# Shaping a nanobody against a bacterial nuclease subunit

An exposed β-sheet poses a mixed chemical problem: its greasy side chains need covering, while its polar groups need partners to replace the water that a binder displaces. On subunit A of a bacterial ATP-dependent nuclease, the site presents Leu9, Val16, Phe18, Tyr20, Tyr58 and Ile60 on strands, beside a loop whose charged Lys64, Asp65 and Glu66 lead into the strand bearing Val67 and Val69. All structures here are computational predictions, and every outcome is calculated from their interfaces rather than measured.

Target sequence: MRGILDGYLLYKDRIVLFDYKTDRYDDPSQLIDRYRGQLALYGEALSRAYSIENIEKYLILLGKDEVQVVKV

Starting nanobody: QVQLVESGGGLVQAGGSLRLSCTASGRTSNIQLMAWFRQAPGKERDRVSAIFISNDITWYHDSVKGRFTISRDNAKNTVYLQMNSLKPEDTAVYYCAAYARVGNTGILRPAYWGQGTQVTVSS

Predicted complex (target, then binder):
Amino acid sequence: MRGILDGYLLYKDRIVLFDYKTDRYDDPSQLIDRYRGQLALYGEALSRAYSIENIEKYLILLGKDEVQVVKV
Amino acid sequence: QVQLVESGGGLVQAGGSLRLSCTASGRTSNIQLMAWFRQAPGKERDRVSAIFISNDITWYHDSVKGRFTISRDNAKNTVYLQMNSLKPEDTAVYYCAAYARVGNTGILRPAYWGQGTQVTVSS
């Protein structure tokens, strides 16, 4: 069973963590660097809370019409 | 080539509900994300919700969060938008869009569009 809570999806043996950003960006690497640490800390907290070590992390960048998905 | 057909629009009183459907056909294997857009007269077209095909991650515009729910039925190649607690400001033409990857980039663009379905919310 999968649910969507506070920017993550909970599966039996993995957590999919994601965060949406709407900032303009010419080069997403700067945005990735800024938010990678924040997602890692949140992922560690979720891993401990649910006793699940497999954490997939995504940064989802929303432009006006375009979408970019970055696995971090 | 992908064809998208929307249905389920109509006239409804404020506070009411509608369910929109979007059925995709054709060469759908490259479609990674489906979205609903809306455009009211005199306004720019805005994305109101999206769902990723591979992992069902969803997104909602703040103006509809808590009221609208996007979902899909993979067996039917259909995406739904359940619209509850409708307000007059939700009045718009609603479009289904299918996103495809741009070249070798991580960027997805809305490459295919439906014809749109009118939703009118009266007070």

Numbering is sequential along each chain rather than by an antibody scheme, and mutations always refer to the binder. Initially, the binder's CDR2 loop lies against the sheet, CDR3 pairs with the target's Val67 and Val69, and framework residues meet the charged loop. Each trial alters the working design, the best so far, and is compared with it.

## Leu33→Thr

Leu33→Thr scores far below the starting design. The original CDR1 leucine rests against the target's Val67, and a shorter, more polar threonine may cover it poorly. The variant has no reliable docking position, so this remains an inference.

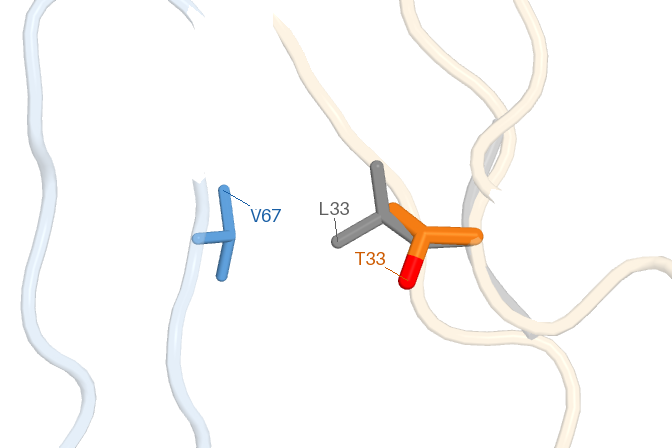
Leu33→Thr overlaid on the earlier pose near target Val67, with the old side chain gray, the new one orange and target residues blue. Throughout, dashed lines are the polar contacts of just the one model drawn; some don't hold up in repeat predictions, and the text doesn't count them.

## Pro110→Ile

With Pro110→Ile, the ranking is essentially unchanged. Proline lies against the target's Asp65, whereas isoleucine only grazes it, and the binder's Arg47 and Tyr99 lose their hydrogen bonds to that residue's backbone. These contacts appear dispensable here. Proline stays.

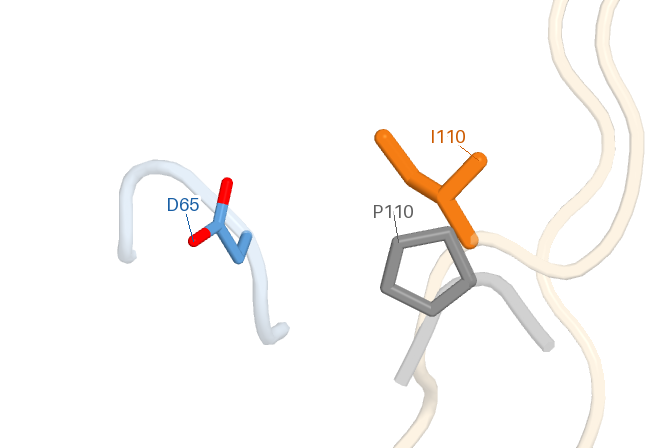
Pro110→Ile beside target Asp65.

## Phe52→Val, Asp56→Ser and Arg109→Asn

Together, Phe52→Val, Asp56→Ser and Arg109→Asn rank far worse, leaving no dependable pose. The mutations shrink the ring covering target Ile60, Val67 and Val69 and remove the charges that pair with target Arg2 and Glu66. Their individual costs cannot be separated.

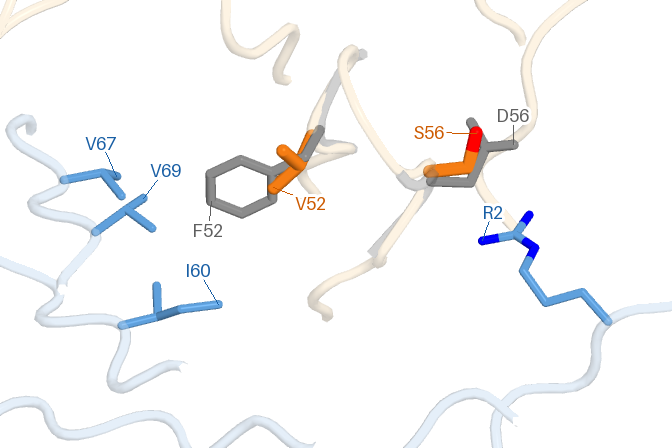
Phe52→Val and Asp56→Ser overlaid on the earlier pose near target Arg2, Ile60, Val67 and Val69.

## Asn55→Pro, Ile57→Thr and Tyr99→Leu

Asn55→Pro, Ile57→Thr and Tyr99→Leu score far below the working design, and the placement becomes uncertain. Proline could distort the backbone that bonds to target Tyr11, threonine offers less hydrocarbon to target Leu9, Phe18 and Ile60, and leucine cannot hydrogen-bond to target Asp65 as tyrosine does. Any of these might contribute.

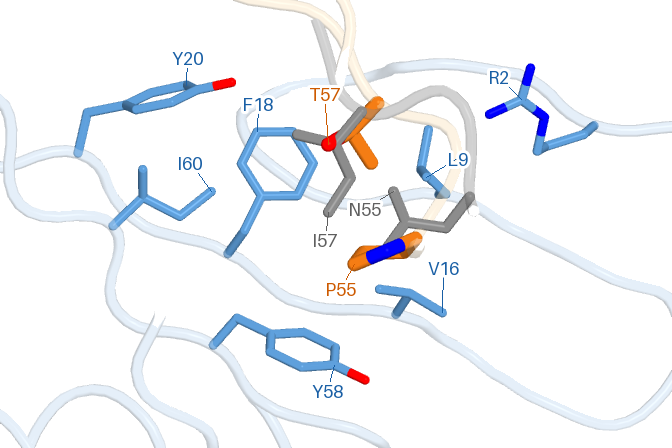
Ile57→Thr and Asn55→Pro overlaid on the earlier pose near target Leu9, Phe18 and Ile60.

## Ile57→Ser

Ile57→Ser ranks better and is carried forward. Isoleucine lies against target Leu9, Phe18 and Ile60; serine keeps the Phe18 contact and hydrogen-bonds to target Tyr20. The small polar residue seems to let the nanobody settle differently, as its Phe52 reaches target Tyr20 and its Arg47 bonds to the backbone of target Leu62. The gain comes despite binder Glu44 and Asp46 losing their salt bridges to target Lys64.

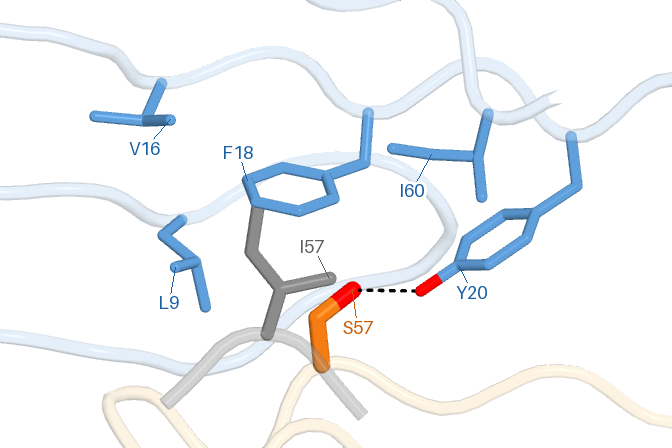
Ile57→Ser among target Leu9, Phe18, Tyr20 and Ile60.

## Leu33→Tyr, Ser57→Ile and Thr58→Gly

The combination of Leu33→Tyr, Ser57→Ile and Thr58→Gly ranks far worse and cannot be placed with confidence. Isoleucine lacks the hydroxyl that serine offers target Tyr20, but the starting design docks with isoleucine. Added bulk near target Val67, or a looser backbone at binder position 58, therefore probably contributes too.

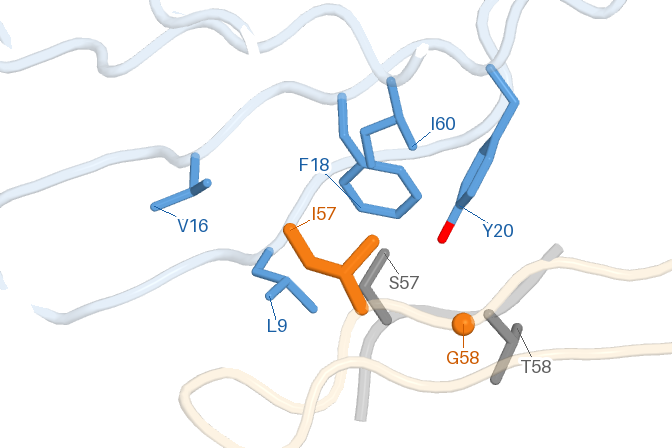
Ser57→Ile and Thr58→Gly near target Leu9, Phe18 and Tyr20.

## Asn55→Tyr

Asn55→Tyr scores about level with the working design. Asparagine touches target Leu9, and the ring extends across Val16 and Phe18 as well, while binder Asp56 loses touch with target Ile4. Wider coverage brings no net gain here, and the mutation is not kept.

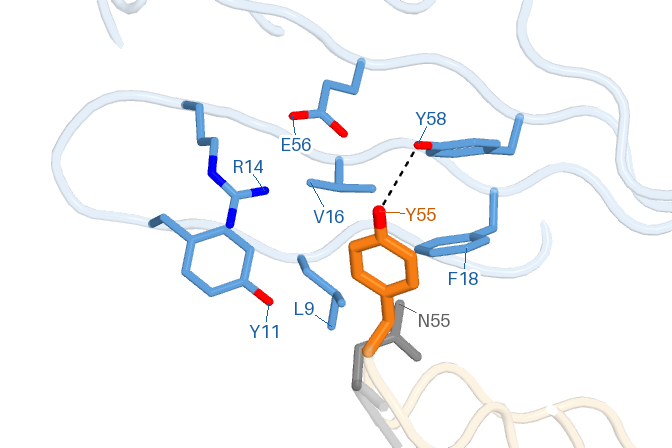
Asn55→Tyr beside target Leu9, Val16, Phe18 and Tyr58.

## Ser57→Leu, Thr58→His and Tyr99→Asn

After Ser57→Leu, Thr58→His and Tyr99→Asn, the design scores far below its parent, with no trustworthy pose. Larger CDR2 residues may crowd target Phe18 and Tyr20, and leucine cannot replace serine's side-chain hydrogen bond. Asparagine also removes the ring lying on target Glu66 and Val67, so the cause is unresolved.

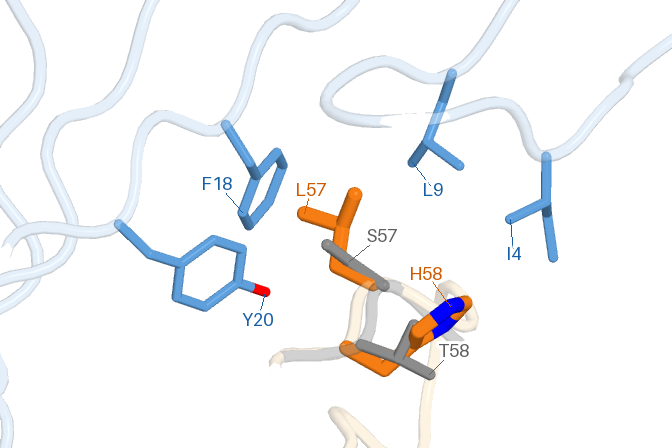
Ser57→Leu and Thr58→His overlaid on the earlier pose near target Phe18 and Tyr20.

## Ser54→Glu

Ser54→Glu leaves the ranking much as it was and is set aside. Neither side chain makes lasting contact with the target, so the new charge has no evident partner. Binder Asp56 again loses target Ile4, at little apparent cost.

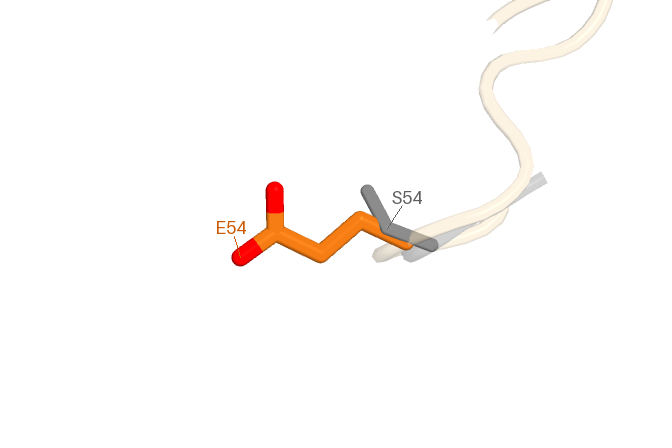
Ser54→Glu, with no target residue close enough to draw.

## Phe52→Leu and Asn55→Tyr

With Phe52→Leu and Asn55→Tyr, the modelled interaction gets stronger, and both enter the working design. Leucine retains target Phe18 and Ile60 but gives up Tyr20 and Val69. The new tyrosine spans target Leu9, Val16, Phe18 and Tyr58 and hydrogen-bonds to Glu56 and Tyr58. Since this tyrosine alone makes no difference, the smaller leucine plausibly lets it seat more fully, although leucine is not tested by itself.

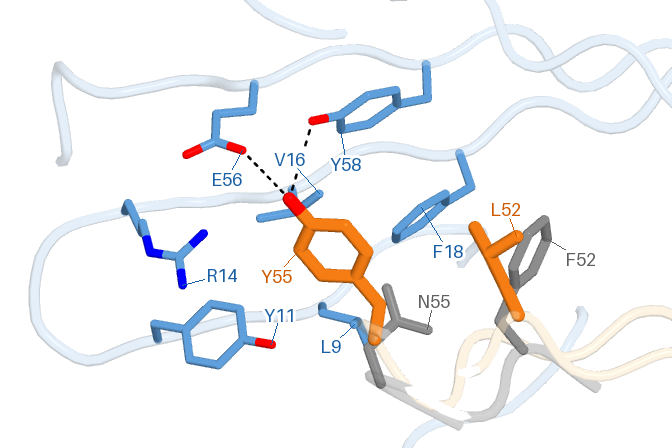
Asn55→Tyr and Phe52→Leu near target Leu9, Val16, Phe18, Glu56 and Tyr58.

## Leu52→Phe, Tyr55→Asn and Asp56→Ser

Leu52→Phe, Tyr55→Asn and Asp56→Ser rank worse. Phenylalanine regains target Tyr20 and Val69, but asparagine keeps only Leu9 from the patch that tyrosine covers. Binder position 56 has no persistent contact either way, so undoing the previous pair is the likelier cause.

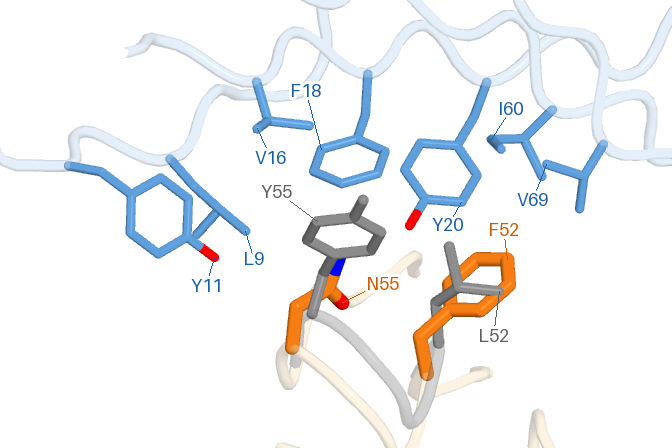
Tyr55→Asn and Leu52→Phe near target Leu9, Phe18, Tyr20 and Val69.

## Tyr99→His, Gly106→Ala and Pro110→Gly

The modelled interaction gets much weaker with Tyr99→His, Gly106→Ala and Pro110→Gly. Histidine still touches target Val67, but positions 99 and 110 both lose target Asp65, and alanine lacks glycine's backbone hydrogen bond to target Val69. Binder Arg109 also loses its salt bridge to target Glu66, and binder Tyr55 its bond to target Tyr58. The pattern suggests that CDR3 has loosened, with effects reaching CDR2.

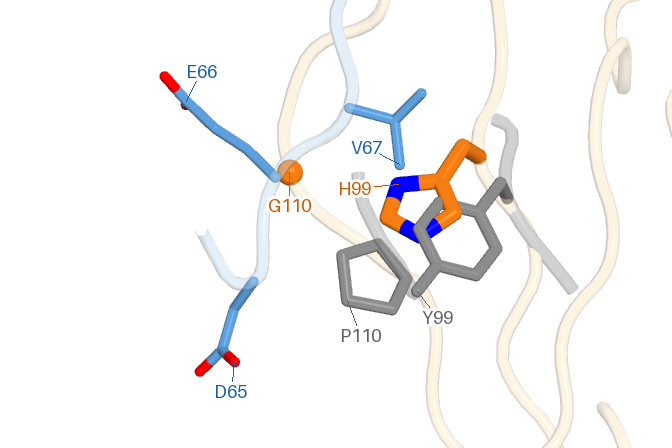
Tyr99→His and Pro110→Gly beside target Asp65, Glu66 and Val67.

## Tyr55→Asn and Gly106→Asn

Tyr55→Asn with Gly106→Asn scores far below the working design. Position 106 keeps its backbone bond to target Val69, whereas position 55 retains only target Val16 and forfeits its hydrogen bonds. Binder Leu52 also shifts from target Phe18 to Val69. Loss of the aromatic ring is the more apparent explanation, though it is not isolated.

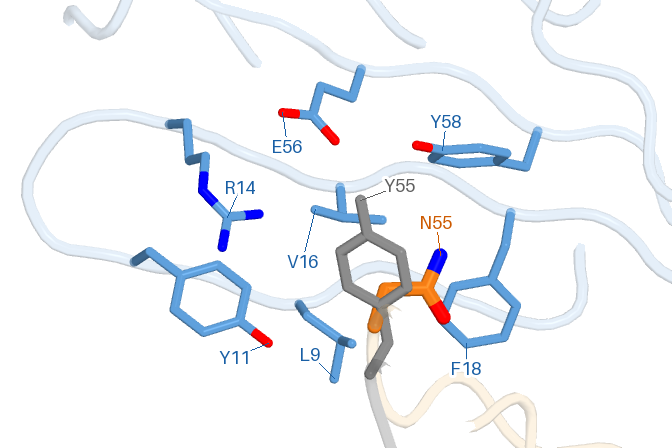
Tyr55→Asn near target Leu9, Val16, Phe18 and Tyr58.

## Asp56→Gly, Gly106→Asn and Pro110→Ile

Asp56→Gly, Gly106→Asn and Pro110→Ile score above the working design, and all are retained. Asparagine preserves the backbone pairing with target Val69, adds a side-chain hydrogen bond to that backbone and lies against the valine. Glycine only brushes target Ile4, isoleucine has no lasting contact, and binder Tyr99 loses its bond to target Asp65. A firmer hold on the strand could explain the gain, but the credit belongs to the combination.

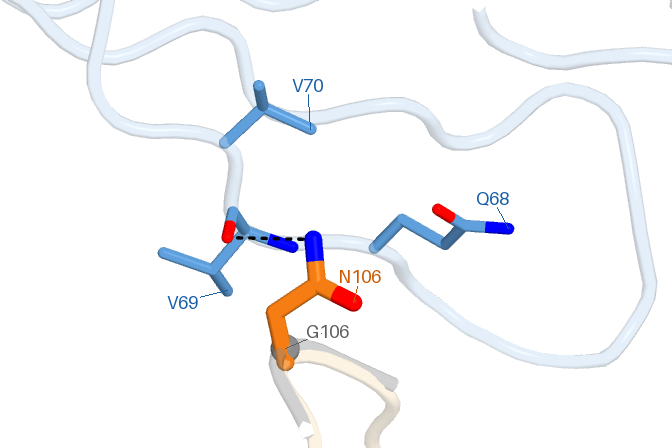
Gly106→Asn alongside target Gln68, Val69 and Val70.

## Gly56→Lys and Ile107→Gln

Under Gly56→Lys and Ile107→Gln, the modelled interaction gets weaker. Lysine finds no steady partner, while glutamine keeps isoleucine's contact with target Glu66 but loses Gln68. Binder Asn106 also gives up its side-chain bond to target Val69, and new contacts elsewhere do not compensate. Isoleucine may suit these polar neighbours because it can rest on their hydrocarbon stems.

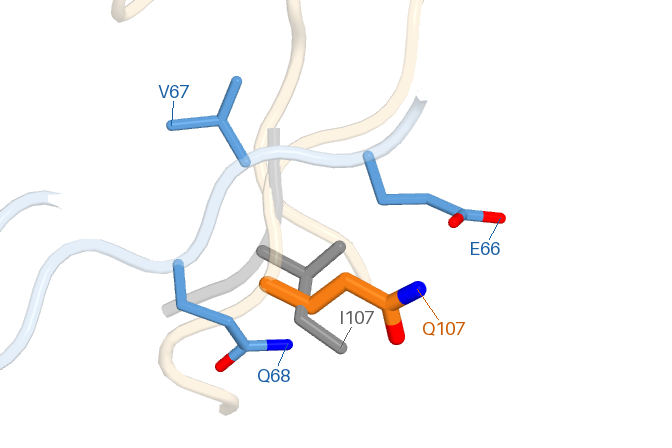
Ile107→Gln beside target Glu66, Val67 and Gln68.

## Leu52→Phe, Tyr55→Asn and Ser57→Ile

Restoring the starting residues through Leu52→Phe, Tyr55→Asn and Ser57→Ile ranks far worse. Isoleucine spreads over target Leu9, Val16, Phe18, Tyr20 and Ile60, yet serine's hydrogen bonds to Tyr20 vanish. Asparagine trades tyrosine's broad coverage for a backbone bond to target Tyr11, and phenylalanine meets target Ile60 and Val69 instead of Phe18. Hydrophobic contact from position 57 does not appear to replace the lost arrangement.

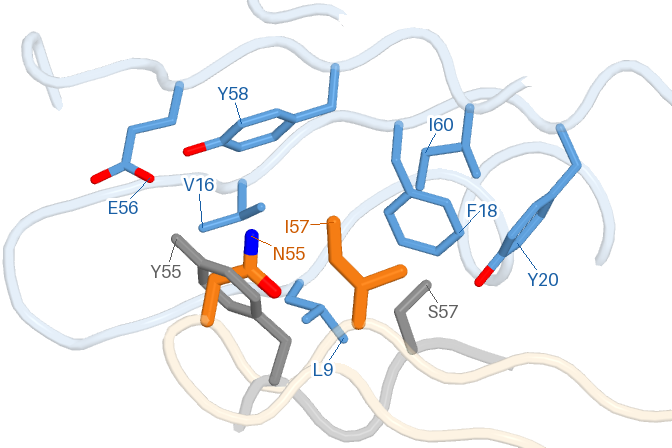
Tyr55→Asn and Ser57→Ile near target Leu9, Phe18, Tyr20 and Tyr58.

## Tyr55→Asn, Ser57→Ile and Asn106→Pro

Tyr55→Asn, Ser57→Ile and Asn106→Pro score far below the working design. Isoleucine takes over target Val16 and Tyr58 from the departed ring, but the hydrogen bonds to target Tyr20 and Tyr58 are gone. Proline touches target Gln68 and keeps the backbone bond to Val69, without asparagine's additional one. Both loops lose polar anchors, which may account for the drop.

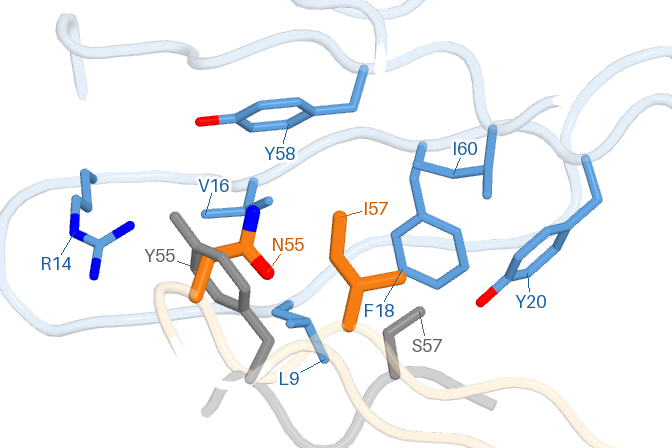
Tyr55→Asn and Ser57→Ile near target Val16, Phe18, Tyr20 and Tyr58.

## Leu33→Asn, Tyr55→Gly and Asn106→Asp

A design carrying Leu33→Asn, Tyr55→Gly and Asn106→Asp ranks far worse and has no credible docking position. Glycine removes the side chain covering target Leu9, Val16, Phe18 and Tyr58, and aspartate cannot donate a side-chain hydrogen bond to target Val69. Leucine only skims target Val67 by now, though it might support the binder's own loops.

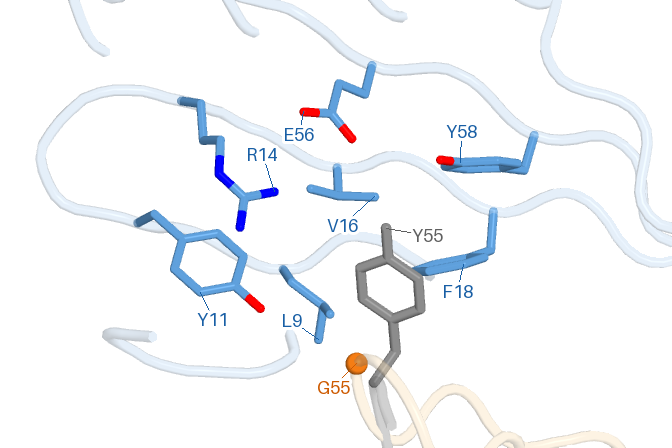
Tyr55→Gly overlaid on the earlier pose near target Leu9, Val16, Phe18 and Tyr58.

## Tyr55→Asn and Asn106→Gly

With Tyr55→Asn and Asn106→Gly, the modelled interaction gets much weaker. Asparagine touches target Val16 and bonds through its backbone to Tyr11, but abandons the rest of the patch. Glycine keeps only backbone pairing with target Val69, and binder Arg47 loses its bonds to target Leu62 and Asp65. That Tyr55→Asn accompanies a large drop with either glycine or asparagine at position 106 points to the ring's importance.

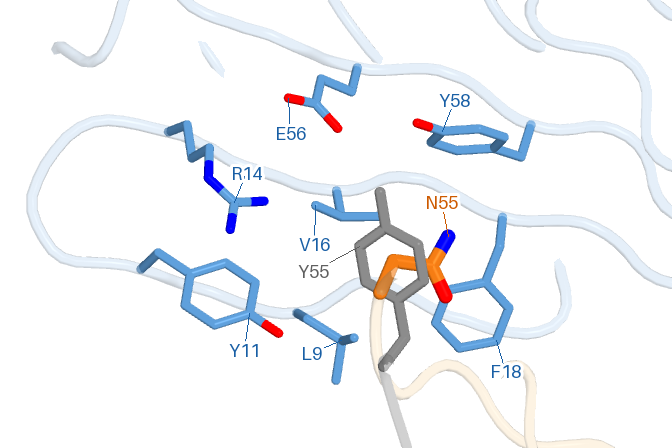
Tyr55→Asn near target Tyr11, Val16, Phe18 and Tyr58.

## The resulting design

The best design carries Phe52→Leu, Asn55→Tyr, Asp56→Gly, Ile57→Ser, Gly106→Asn and Pro110→Ile. It ranks far better than the start, and its interface is predicted with confidence.

Final nanobody: QVQLVESGGGLVQAGGSLRLSCTASGRTSNIQLMAWFRQAPGKERDRVSAILISYGSTWYHDSVKGRFTISRDNAKNTVYLQMNSLKPEDTAVYYCAAYARVGNTNILRIAYWGQGTQVTVSS

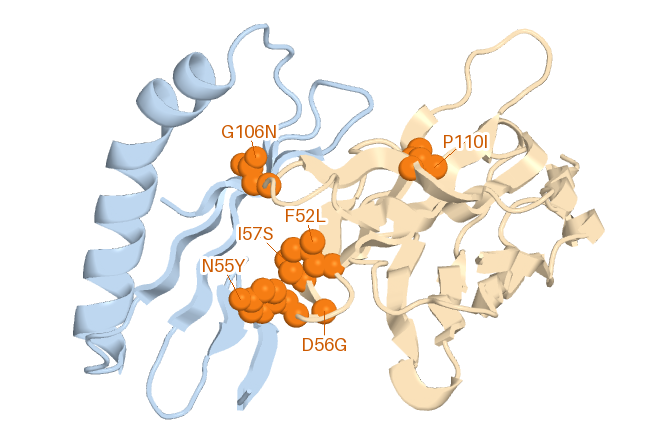
The whole final complex, with the target pale blue, the binder pale orange and side chains that differ from the start as orange spheres.

## What the target asks of a binder

On the sheet, the predictions favor a hydroxyl-bearing aromatic at binder position 55, covering target Leu9, Val16 and Phe18 and bonding to Tyr58. Its benefit appears alongside the more compact Leu52. Position 57 favors a small polar side chain that hydrogen-bonds to target Tyr20, while binder Trp59, never varied, covers target Tyr20, Thr22 and Leu62.

Along the neighbouring strand, the favored design pairs the backbones of binder Asn106 and Leu108 with target Val69 and Val67, with asparagine's amide adding a further bond. Binder Tyr99 and Ile107 supply packing, and Arg109 pairs with target Glu66. Binder Arg47, also never varied, holds the backbone of the target's charged loop. Positions 54 and 110 appear more tolerant, and the starting salt bridges to target Arg2 and Lys64 seem dispensable.

The predictions discourage removing Tyr55 once it is seated, placing bulky hydrophobic residues at position 57, disturbing the CDR3 strand pairing and substituting threonine for Leu33. Replacements of Tyr99 also fare poorly, though always in combination with other mutations.